Engineer: The site on this ketosteroid isomerase-like protein from Rhizobiaceae mixes greasy side chains with acidic ones and stretches of loop. How does a 67-residue minibinder cover the nonpolar parts without stranding polar groups away from water?

The target sequence is: MVDRSELESTVRTFYSARNRNDLDAMIAMLDPDCSFRIAGSNQLGPITQLVRGEESLRAAMGALVDDWDLSELHIISLHVDGNTAFVHRAGKVCFVPSGAVIETELLDRLTFSDSGLITDYLEFIDTHLVADTAGLLSPQEAIPFAPEPVSESRLQL

The starting design is: SEEERQERNFQEYLVRYREAEARGELPALNEIAVRIIFRNNVILLGPDATVDEIVALSLELMNEGNR

Backbone model:
């Protein structure tokens, strides 16, 4: 088992790579059989489905890197217990296709192998805000707290 | 190229998406969002997925999400 301080360093290295959009550096830290999922129901379709394996993870992480600029997220807290890390991050996020900027936060649960590679990557996000930002909500789903209905001008590229 | 093939597949998927949308089978989403759905369906199914399989997955996930 890798000790706590080594896991903390690994976590900071992984999120530094994500913030730089360095896909190769990120993939190098994932176990070839790593699983990734954004927590949520099937109401968001494929977004919350499990992705497993190096080829699929490279495609999934690449899509996230392309669409979501996380360069201004920062770690709020980091907690390691055994081979599991909980990482709370917050800050400004840009949805690249529309240029929309939101302030948000997320929590990741990372599980590590004995060699220190990430084997399970579960991410909890503000699914309503993220889905609304990406245009994945119908106008009715966005209405309760939106100042106005979602329009195509906000989502143009 | 693979990028060109996937773009042709996306354009065919988008036509099929709009037809299903008009029948009330899929939500009314803009093209950026439809592309996100397409790309993630391909991730789940693999790069050799046919447009028929990608459309079928969209309908399956929509039905499960409505339950």
């Amino acid at each position: 088992m890798v000790d706590r301080s080594e896991l903390e360093s690994t976590v900071r290295t992984f999120y530094s790579a994500r913030n730089r959009n360095d896909l190769d550096a990120m993939i190098a830290m994932l176990d070839p059989d790593c699983s990734f999922r954004i927590a949520g129901s099937n109401q968001l379709g494929p977004i919350t489905q499990l992705v497993r394996g190096e080829e699929s993870l490279r495609a999934a992480m690449g899509a996230l890197v392309d669409d979501w600029d996380l360069s201004e997220l920062h770690i709020i807290s980091l907690h390691v217990d055994g081979n599991t890390a909980f990482v709370h991050r917050a800050g400004k996020v840009c949805f690249v296709p529309s240029g929309a900027v939101i302030e948000t936060e997320l929590l990741d649960r990372l599980t590590f192998s004995d060699s220190g590679l990430i084997t399970d990557y579960l991410e909890f996000i503000d699914t309503h805000l993220v889905a609304d930002t990406a245009g994945l909500l119908s106008p009715q789903e966005a209405i309760p707290f939106a100042p106005e209905p979602v329009s195509e001008s906000r989502l143009q590229l | 190229s693979e990028e060109e093939r996937q773009e042709r597949n996306f354009q065919e998927y988008l036509v099929r998406y709009r037809e299903a949308e008009a029948r009330g089978e899929l939500p009314a989403l803009n093209e950026i969002a439809v592309r996100i759905i397409f790309r993630n369906n391909v991730i789940l199914l693999g790069p050799d997925a046919t447009v028929d399989e990608i459309v079928a997955l969209s309908l399956e996930l929509m039905n499960e999400g409505n339950r």

Analyst: The binder lays its second helix across the site, with help from its third helix and loops. All structures and effects on binding here are computed, and none is measured.

Engineer: Taking each mutant against the best design so far, what does p.Ile32Asn do to the starting binder?

Analyst: It is predicted to be harmful. Ile32, in the second helix, rests against the target's Phe95 and Pro97, which asparagine only grazes. A polar amide is probably a poor partner for those nonpolar rings.

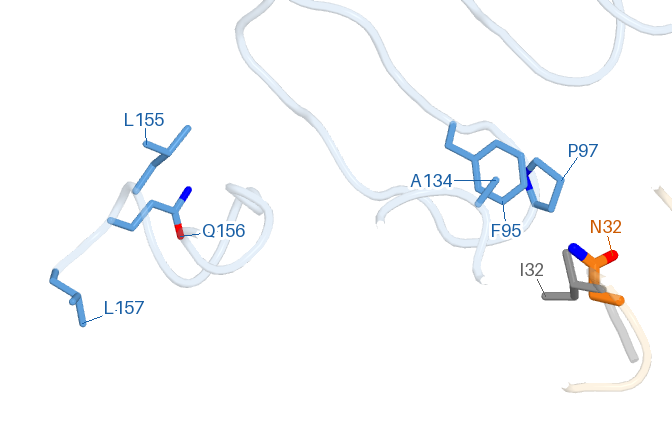
The p.Ile32Asn replacement near target Phe95 and Pro97, with the old side chain gray, the new one orange and target residues blue. Throughout, dashed lines are the polar contacts of just the one model drawn; only those that persist from model to model count as bonds in the text.

Engineer: And p.Asn30Ser, in the loop before that helix?

Analyst: This is expected to reduce affinity. Asn30 just brushes the target's Gly135, and serine has no lasting contact. So faint a touch hardly explains the result.

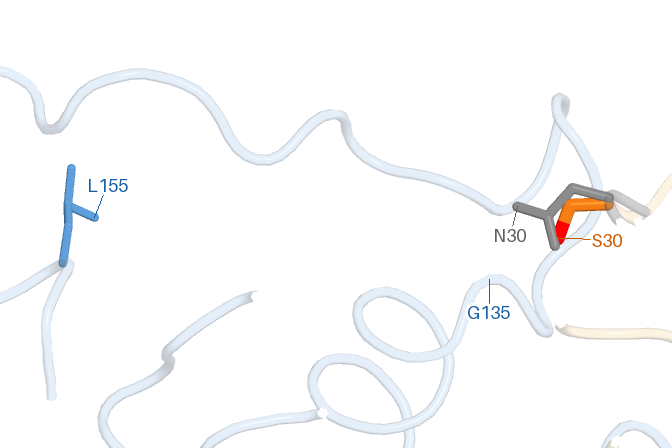
The p.Asn30Ser replacement with target Gly135 and Leu155.

Engineer: What about p.Asn30Phe?

Analyst: That is predicted to be severely damaging. The light touch on target Gly135 gives way to a complex with no reliable arrangement, so the new contacts cannot be read. Asparagine may suit the loop's shape, but that is conjecture.

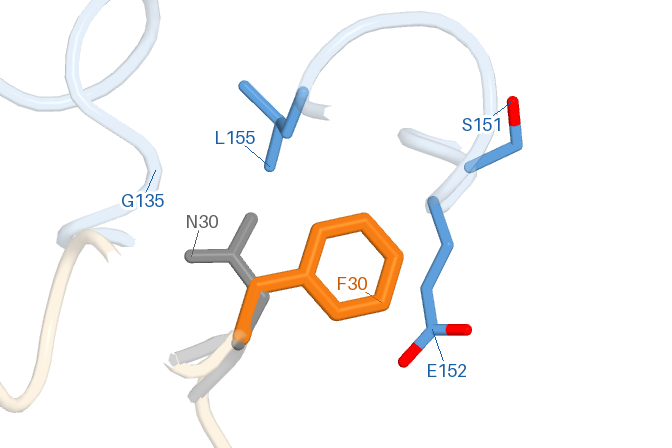
The p.Asn30Phe mutant overlaid on the earlier design's pose, with target Gly135, Ser151, Glu152 and Leu155.

Engineer: How does p.Asn40Trp fare, in the second helix?

Analyst: It is expected to enhance affinity greatly. Asn40 lies against the target's Pro46 and Ile47. Tryptophan keeps those and reaches Ala60, Ala63 and Leu64 on a target helix, so its broad ring plausibly buries nonpolar surface that the short amide leaves uncovered. Binder Met62 also meets target Gly45, and binder Arg67 pairs with target Glu141. This mutant becomes the best design so far.

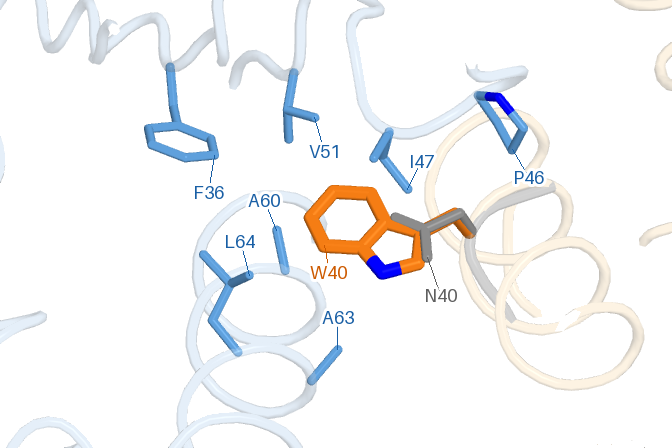
The p.Asn40Trp replacement among target Phe36, Pro46, Ile47, Ala60, Ala63 and Leu64.

Engineer: What happens on adding p.Tyr13Phe and p.Asn41Ser?

Analyst: The pair is predicted to be advantageous. Position 13, in the first helix, has no stable target contact with either ring, while Ser41 leans less on target Pro46 than Asn41 does. Binder Ile43 gains packing and a backbone hydrogen bond with target Ser56, and binder Leu61 reaches target Asn42. The binder may settle better, though neither replacement can be credited alone. Both join Trp40 in the best design so far.

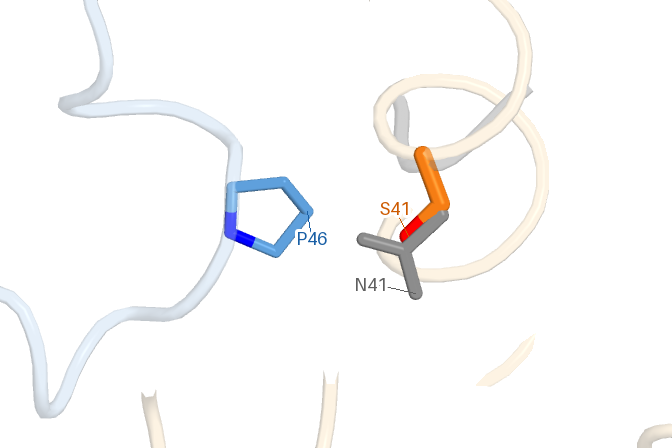
The p.Asn41Ser replacement beside target Pro46.

Engineer: From there, what of p.Ala33Phe with p.Ser41Thr?

Analyst: Together they are predicted to be very harmful. Ala33, in the second helix, sits against the target's Gly135 and Leu136, and phenylalanine adds target Ile47 and Ala134. Thr41, like serine, only skims target Pro46. However, binder Ile37 loses target Leu136, and the third helix loses contacts with target Asn42 and Gly45. The ring may wedge the surfaces apart, though threonine could contribute.

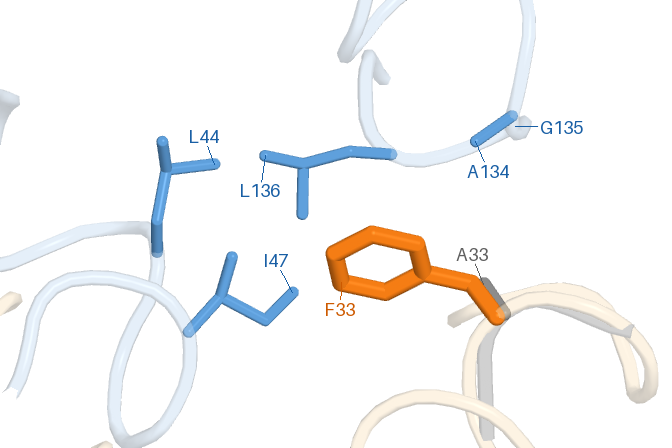
The p.Ala33Phe replacement with target Ile47, Ala134, Gly135 and Leu136.

Engineer: And p.Ile37Met with p.Leu61Glu?

Analyst: A reduction in affinity is expected. Ile37, in the second helix, fits against the target's Pro46 and Leu136, which methionine hardly reaches. Leu61, in the third, covers target Asn42, Gly45, Pro46 and Gln49, while glutamate keeps only Gly45 and Pro46. Either the looser fit or the added charge could be responsible.

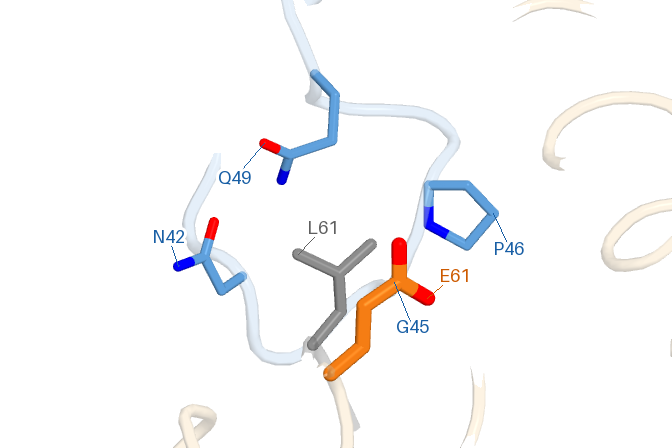
The p.Leu61Glu replacement with target Asn42, Gly45, Pro46 and Gln49.

Engineer: How about p.Ile36Glu with p.Pro47Lys?

Analyst: This mutant is predicted to be damaging. Ile36, in the second helix, lies on target Phe95. Glutamate gives that up and brings its negative charge near target Asp67. At binder loop position 47, proline and lysine alike only graze target Glu55. Lost packing and repulsion are the likelier causes, though removing proline may matter too.

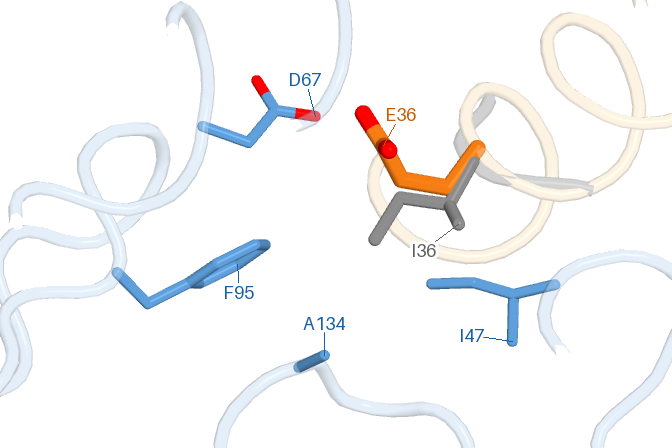
The p.Ile36Glu replacement near target Asp67 and Phe95.

Engineer: What do p.Ala28Tyr and p.Asn30Leu do in the earlier loop?

Analyst: They are expected to reduce affinity. Tyrosine settles on target Pro139, which alanine only brushes, and leucine stays as marginal at target Gly135 as asparagine. Further along, binder Ile43 loses its packing with target Val51 and Ser56. A gain at the rim may not repay that loss, and the replacements' separate effects are unknown.

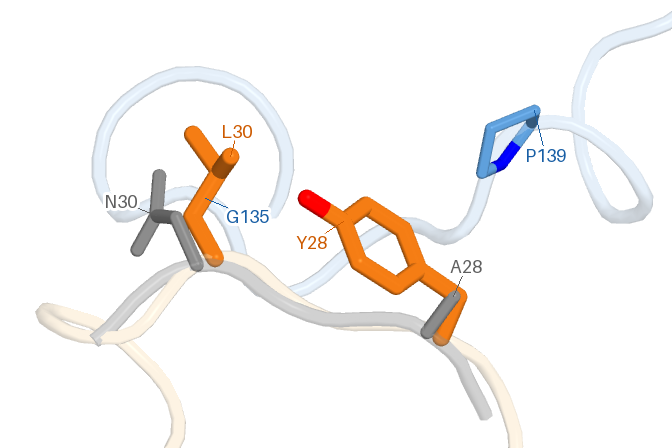
The p.Ala28Tyr and p.Asn30Leu replacements with target Gly135 and Pro139.

Engineer: Suppose the binder takes p.Trp40Asp and p.Pro47Arg.

Analyst: The prediction is that this is harmful. In the best design so far, Trp40 touches target Phe36 as well as Pro46, Ile47, Ala60, Ala63 and Leu64. Aspartate retains only Pro46. Arg47 forms a salt bridge with target Glu55, which proline scarcely meets, but that apparently cannot offset putting a small, charged group in a nonpolar hollow.

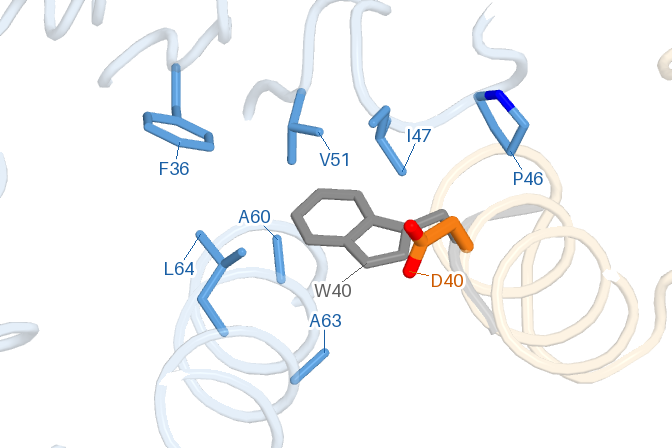
The p.Trp40Asp replacement among target Phe36, Pro46, Ile47, Ala60, Ala63 and Leu64.

Engineer: What about p.Ile37Lys with p.Trp40Gln?

Analyst: Affinity is expected to fall sharply. Lysine keeps isoleucine's contacts with target Pro46 and Leu136, but brings a charge to that greasy spot. Glutamine holds only target Pro46 and Ile47, giving up the rest of tryptophan's reach. Both make the contact face more polar, and they may share the cost.

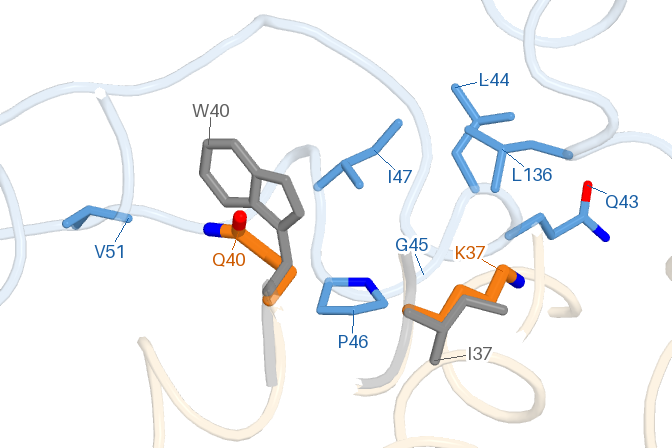
The p.Trp40Gln and p.Ile37Lys replacements with target Pro46, Ile47 and Leu136.

Engineer: And p.Trp40Phe by itself?

Analyst: It is predicted to be damaging. Phenylalanine keeps tryptophan's other partners but misses target Phe36, and binder Ile43 loses its backbone hydrogen bond with target Ser56. Since this is a lone replacement, it suggests that being aromatic is not enough and that the larger ring fills the space better.

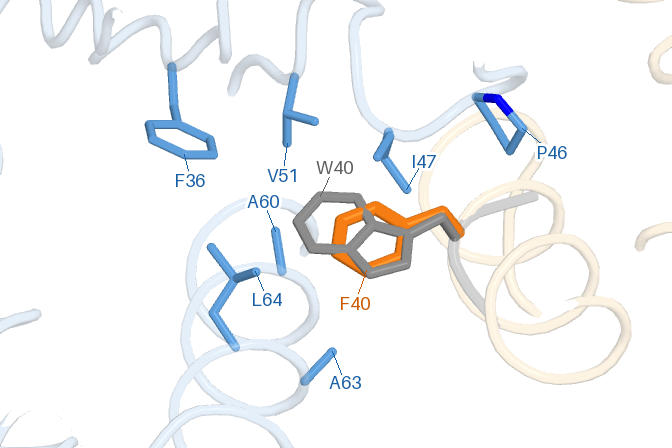
The p.Trp40Phe replacement among target Phe36, Pro46, Ile47, Ala60, Ala63 and Leu64.

Engineer: How does p.Ala28Tyr do alongside p.Trp40Ala?

Analyst: That combination is predicted to be highly damaging. Tyr28 only brushes target Ser138, without even alanine's faint touch on Pro139. Ala40 keeps target Pro46 and Ile47 but none of tryptophan's other partners, and binder Arg39 shifts its salt bridge from target Asp66 to Asp67. An emptied hollow is the likely main cause, though tyrosine's share is unresolved.

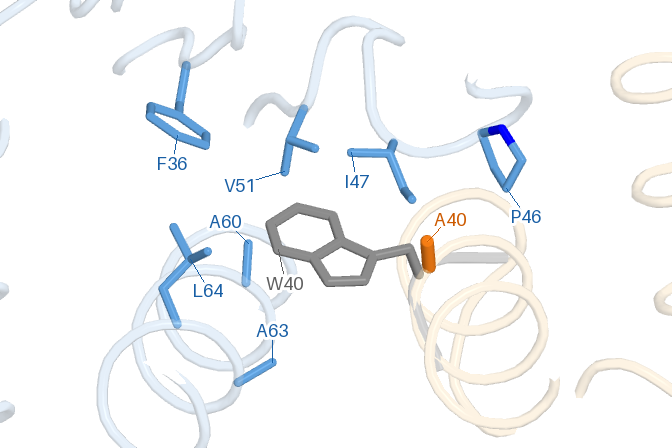
The p.Trp40Ala replacement among target Phe36, Pro46, Ile47, Ala60, Ala63 and Leu64.

Engineer: What does p.Ala33Gly do?

Analyst: It is predicted to be harmless, with no clear gain. Without the methyl group, contact with target Gly135 and Leu136 fades, but binder Ile36 picks up target Ala134 and Leu136, perhaps compensating. The best design so far keeps Ala33.

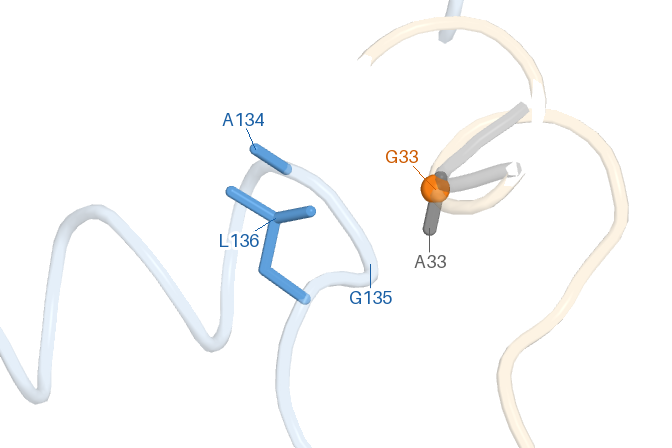
The p.Ala33Gly replacement with target Ala134, Gly135 and Leu136.

Engineer: And p.Arg5Glu with p.Met62Tyr?

Analyst: The pair is predicted to be tolerated, leaving things about level. Position 5, in the first helix, makes no lasting target contact with either charge. In the third helix, tyrosine extends methionine's contact with target Gly45 to target Gln43 and Leu44, without evident benefit. Neither replacement is kept.

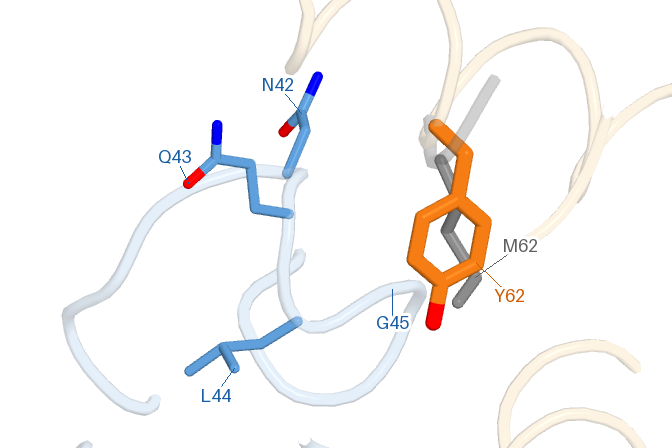
The p.Met62Tyr replacement with target Gln43, Leu44 and Gly45.

Engineer: What follows from p.Ala33Leu with p.Leu61Val?

Analyst: A large drop in affinity is expected. Leu33 adds target Ala134 to alanine's contacts, but binder Ile37 again loses target Leu136. The shorter Val61 keeps target Asn42 and Gly45 while losing Pro46 and Gln49. Crowding at one position and a gap at the other could both contribute.

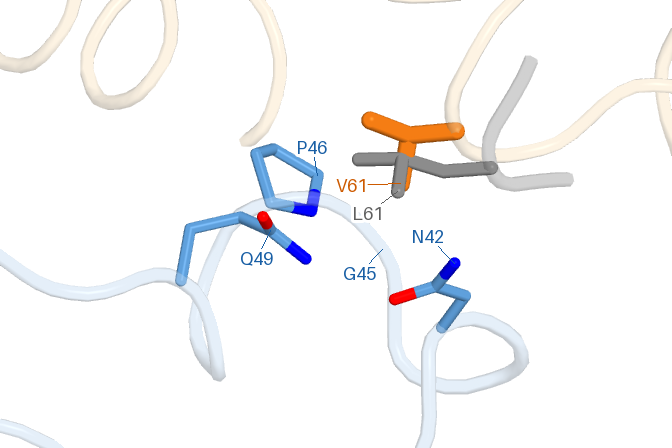
The p.Leu61Val replacement with target Asn42, Gly45, Pro46 and Gln49.

Engineer: And p.Ala33Tyr alone?

Analyst: It is predicted to be harmful. Tyrosine keeps alanine's partners, adds target Leu44 and Ala134, and hydrogen bonds to that leucine's backbone. Yet binder Ile37 loses target Leu136, and binder Ile43 loses target Val51 and its hydrogen bond with Ser56. Bulk at position 33 seems to win local contacts by displacing others along the helix.

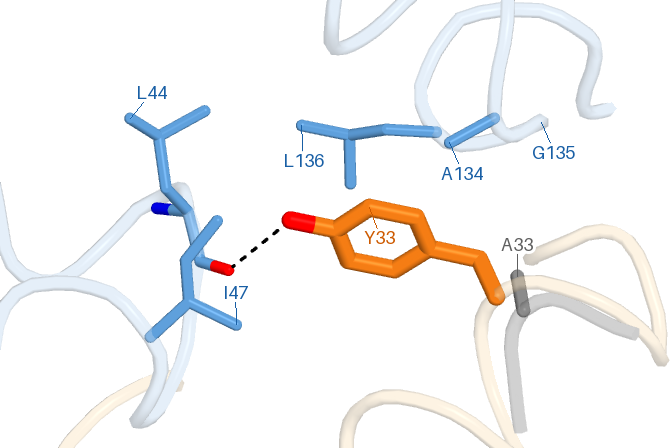
The p.Ala33Tyr replacement with target Leu44, Ala134, Gly135 and Leu136.

Engineer: How do p.Ile37Arg and p.Arg39Phe fare?

Analyst: They are expected to reduce affinity substantially. Arg37 keeps target Pro46 and hydrogen bonds to the backbone of target Gln43, but abandons Leu136. Phe39, in the same helix, stays on target Ala63 but cannot form arginine's salt bridge with Asp66. The pair puts charge by a nonpolar patch and removes it beside an acid, and either could be costly.

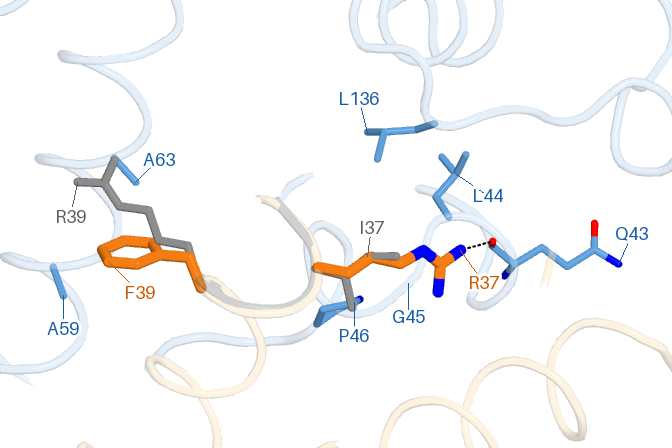
The p.Ile37Arg and p.Arg39Phe replacements with target Gln43, Pro46, Ala63 and Leu136.

Engineer: What about p.Met62Tyr with p.Arg67Thr?

Analyst: This mutant is predicted to be tolerated, with essentially no change. Tyrosine again spreads from target Gly45 onto Gln43 and Leu44. At the binder's tail, Arg67 only grazes target Gln43 in the best design so far, and threonine has no stable contact, so little seems to be at stake. Neither is carried forward.

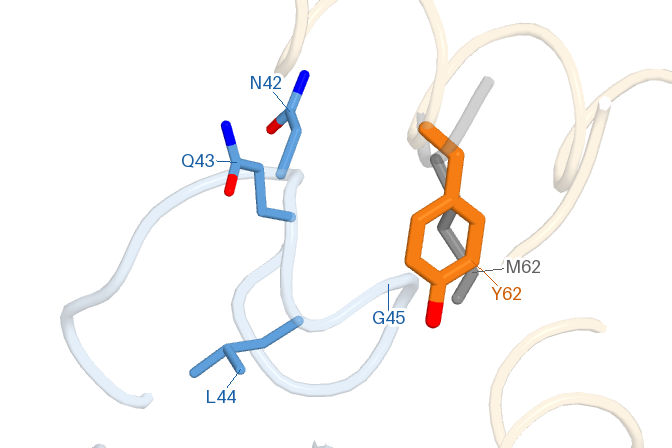
The p.Met62Tyr replacement beside target Asn42, Gln43, Leu44 and Gly45.

Engineer: Which design comes out best overall?

Analyst: The one carrying p.Tyr13Phe, p.Asn40Trp and p.Asn41Ser. Its predicted affinity is far better than the starting design's, and its interface is modelled with confidence.

Its sequence is: SEEERQERNFQEFLVRYREAEARGELPALNEIAVRIIFRWSVILLGPDATVDEIVALSLELMNEGNR

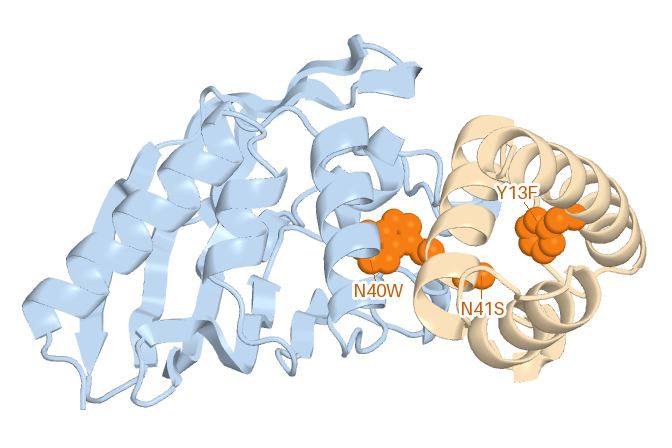
The final complex, with the target pale blue, the binder pale orange and side chains that differ from the start as orange spheres.

Engineer: So what does this target want from a binder?

Analyst: The predictions favor a largely nonpolar helical face built around tryptophan at binder position 40, spanning the target's Phe36, Pro46, Ile47, Ala60, Ala63 and Leu64. They also favor isoleucine at 32, against target Phe95 and Pro97, and a small residue at 33, where the target's Gly135 and Leu136 come close.

With less certainty, since these change only in pairs, they favor the binder's Ile36 on target Phe95, Ile37 between target Pro46 and Leu136, Leu61 along the target loop around Gly45, and Arg39 by target Asp66. The binder's Leu29, Ile43 and Leu44 add nonpolar packing but are never varied. Asn30 is best retained despite its slight contact, while position 62 appears to accept methionine or tyrosine.

The predictions disfavor polar or charged groups on the nonpolar face, an acid near target Asp67, a smaller side chain at binder position 40 and bulk at 33. A new hydrogen bond or salt bridge is not expected to help when it comes at the expense of that packing.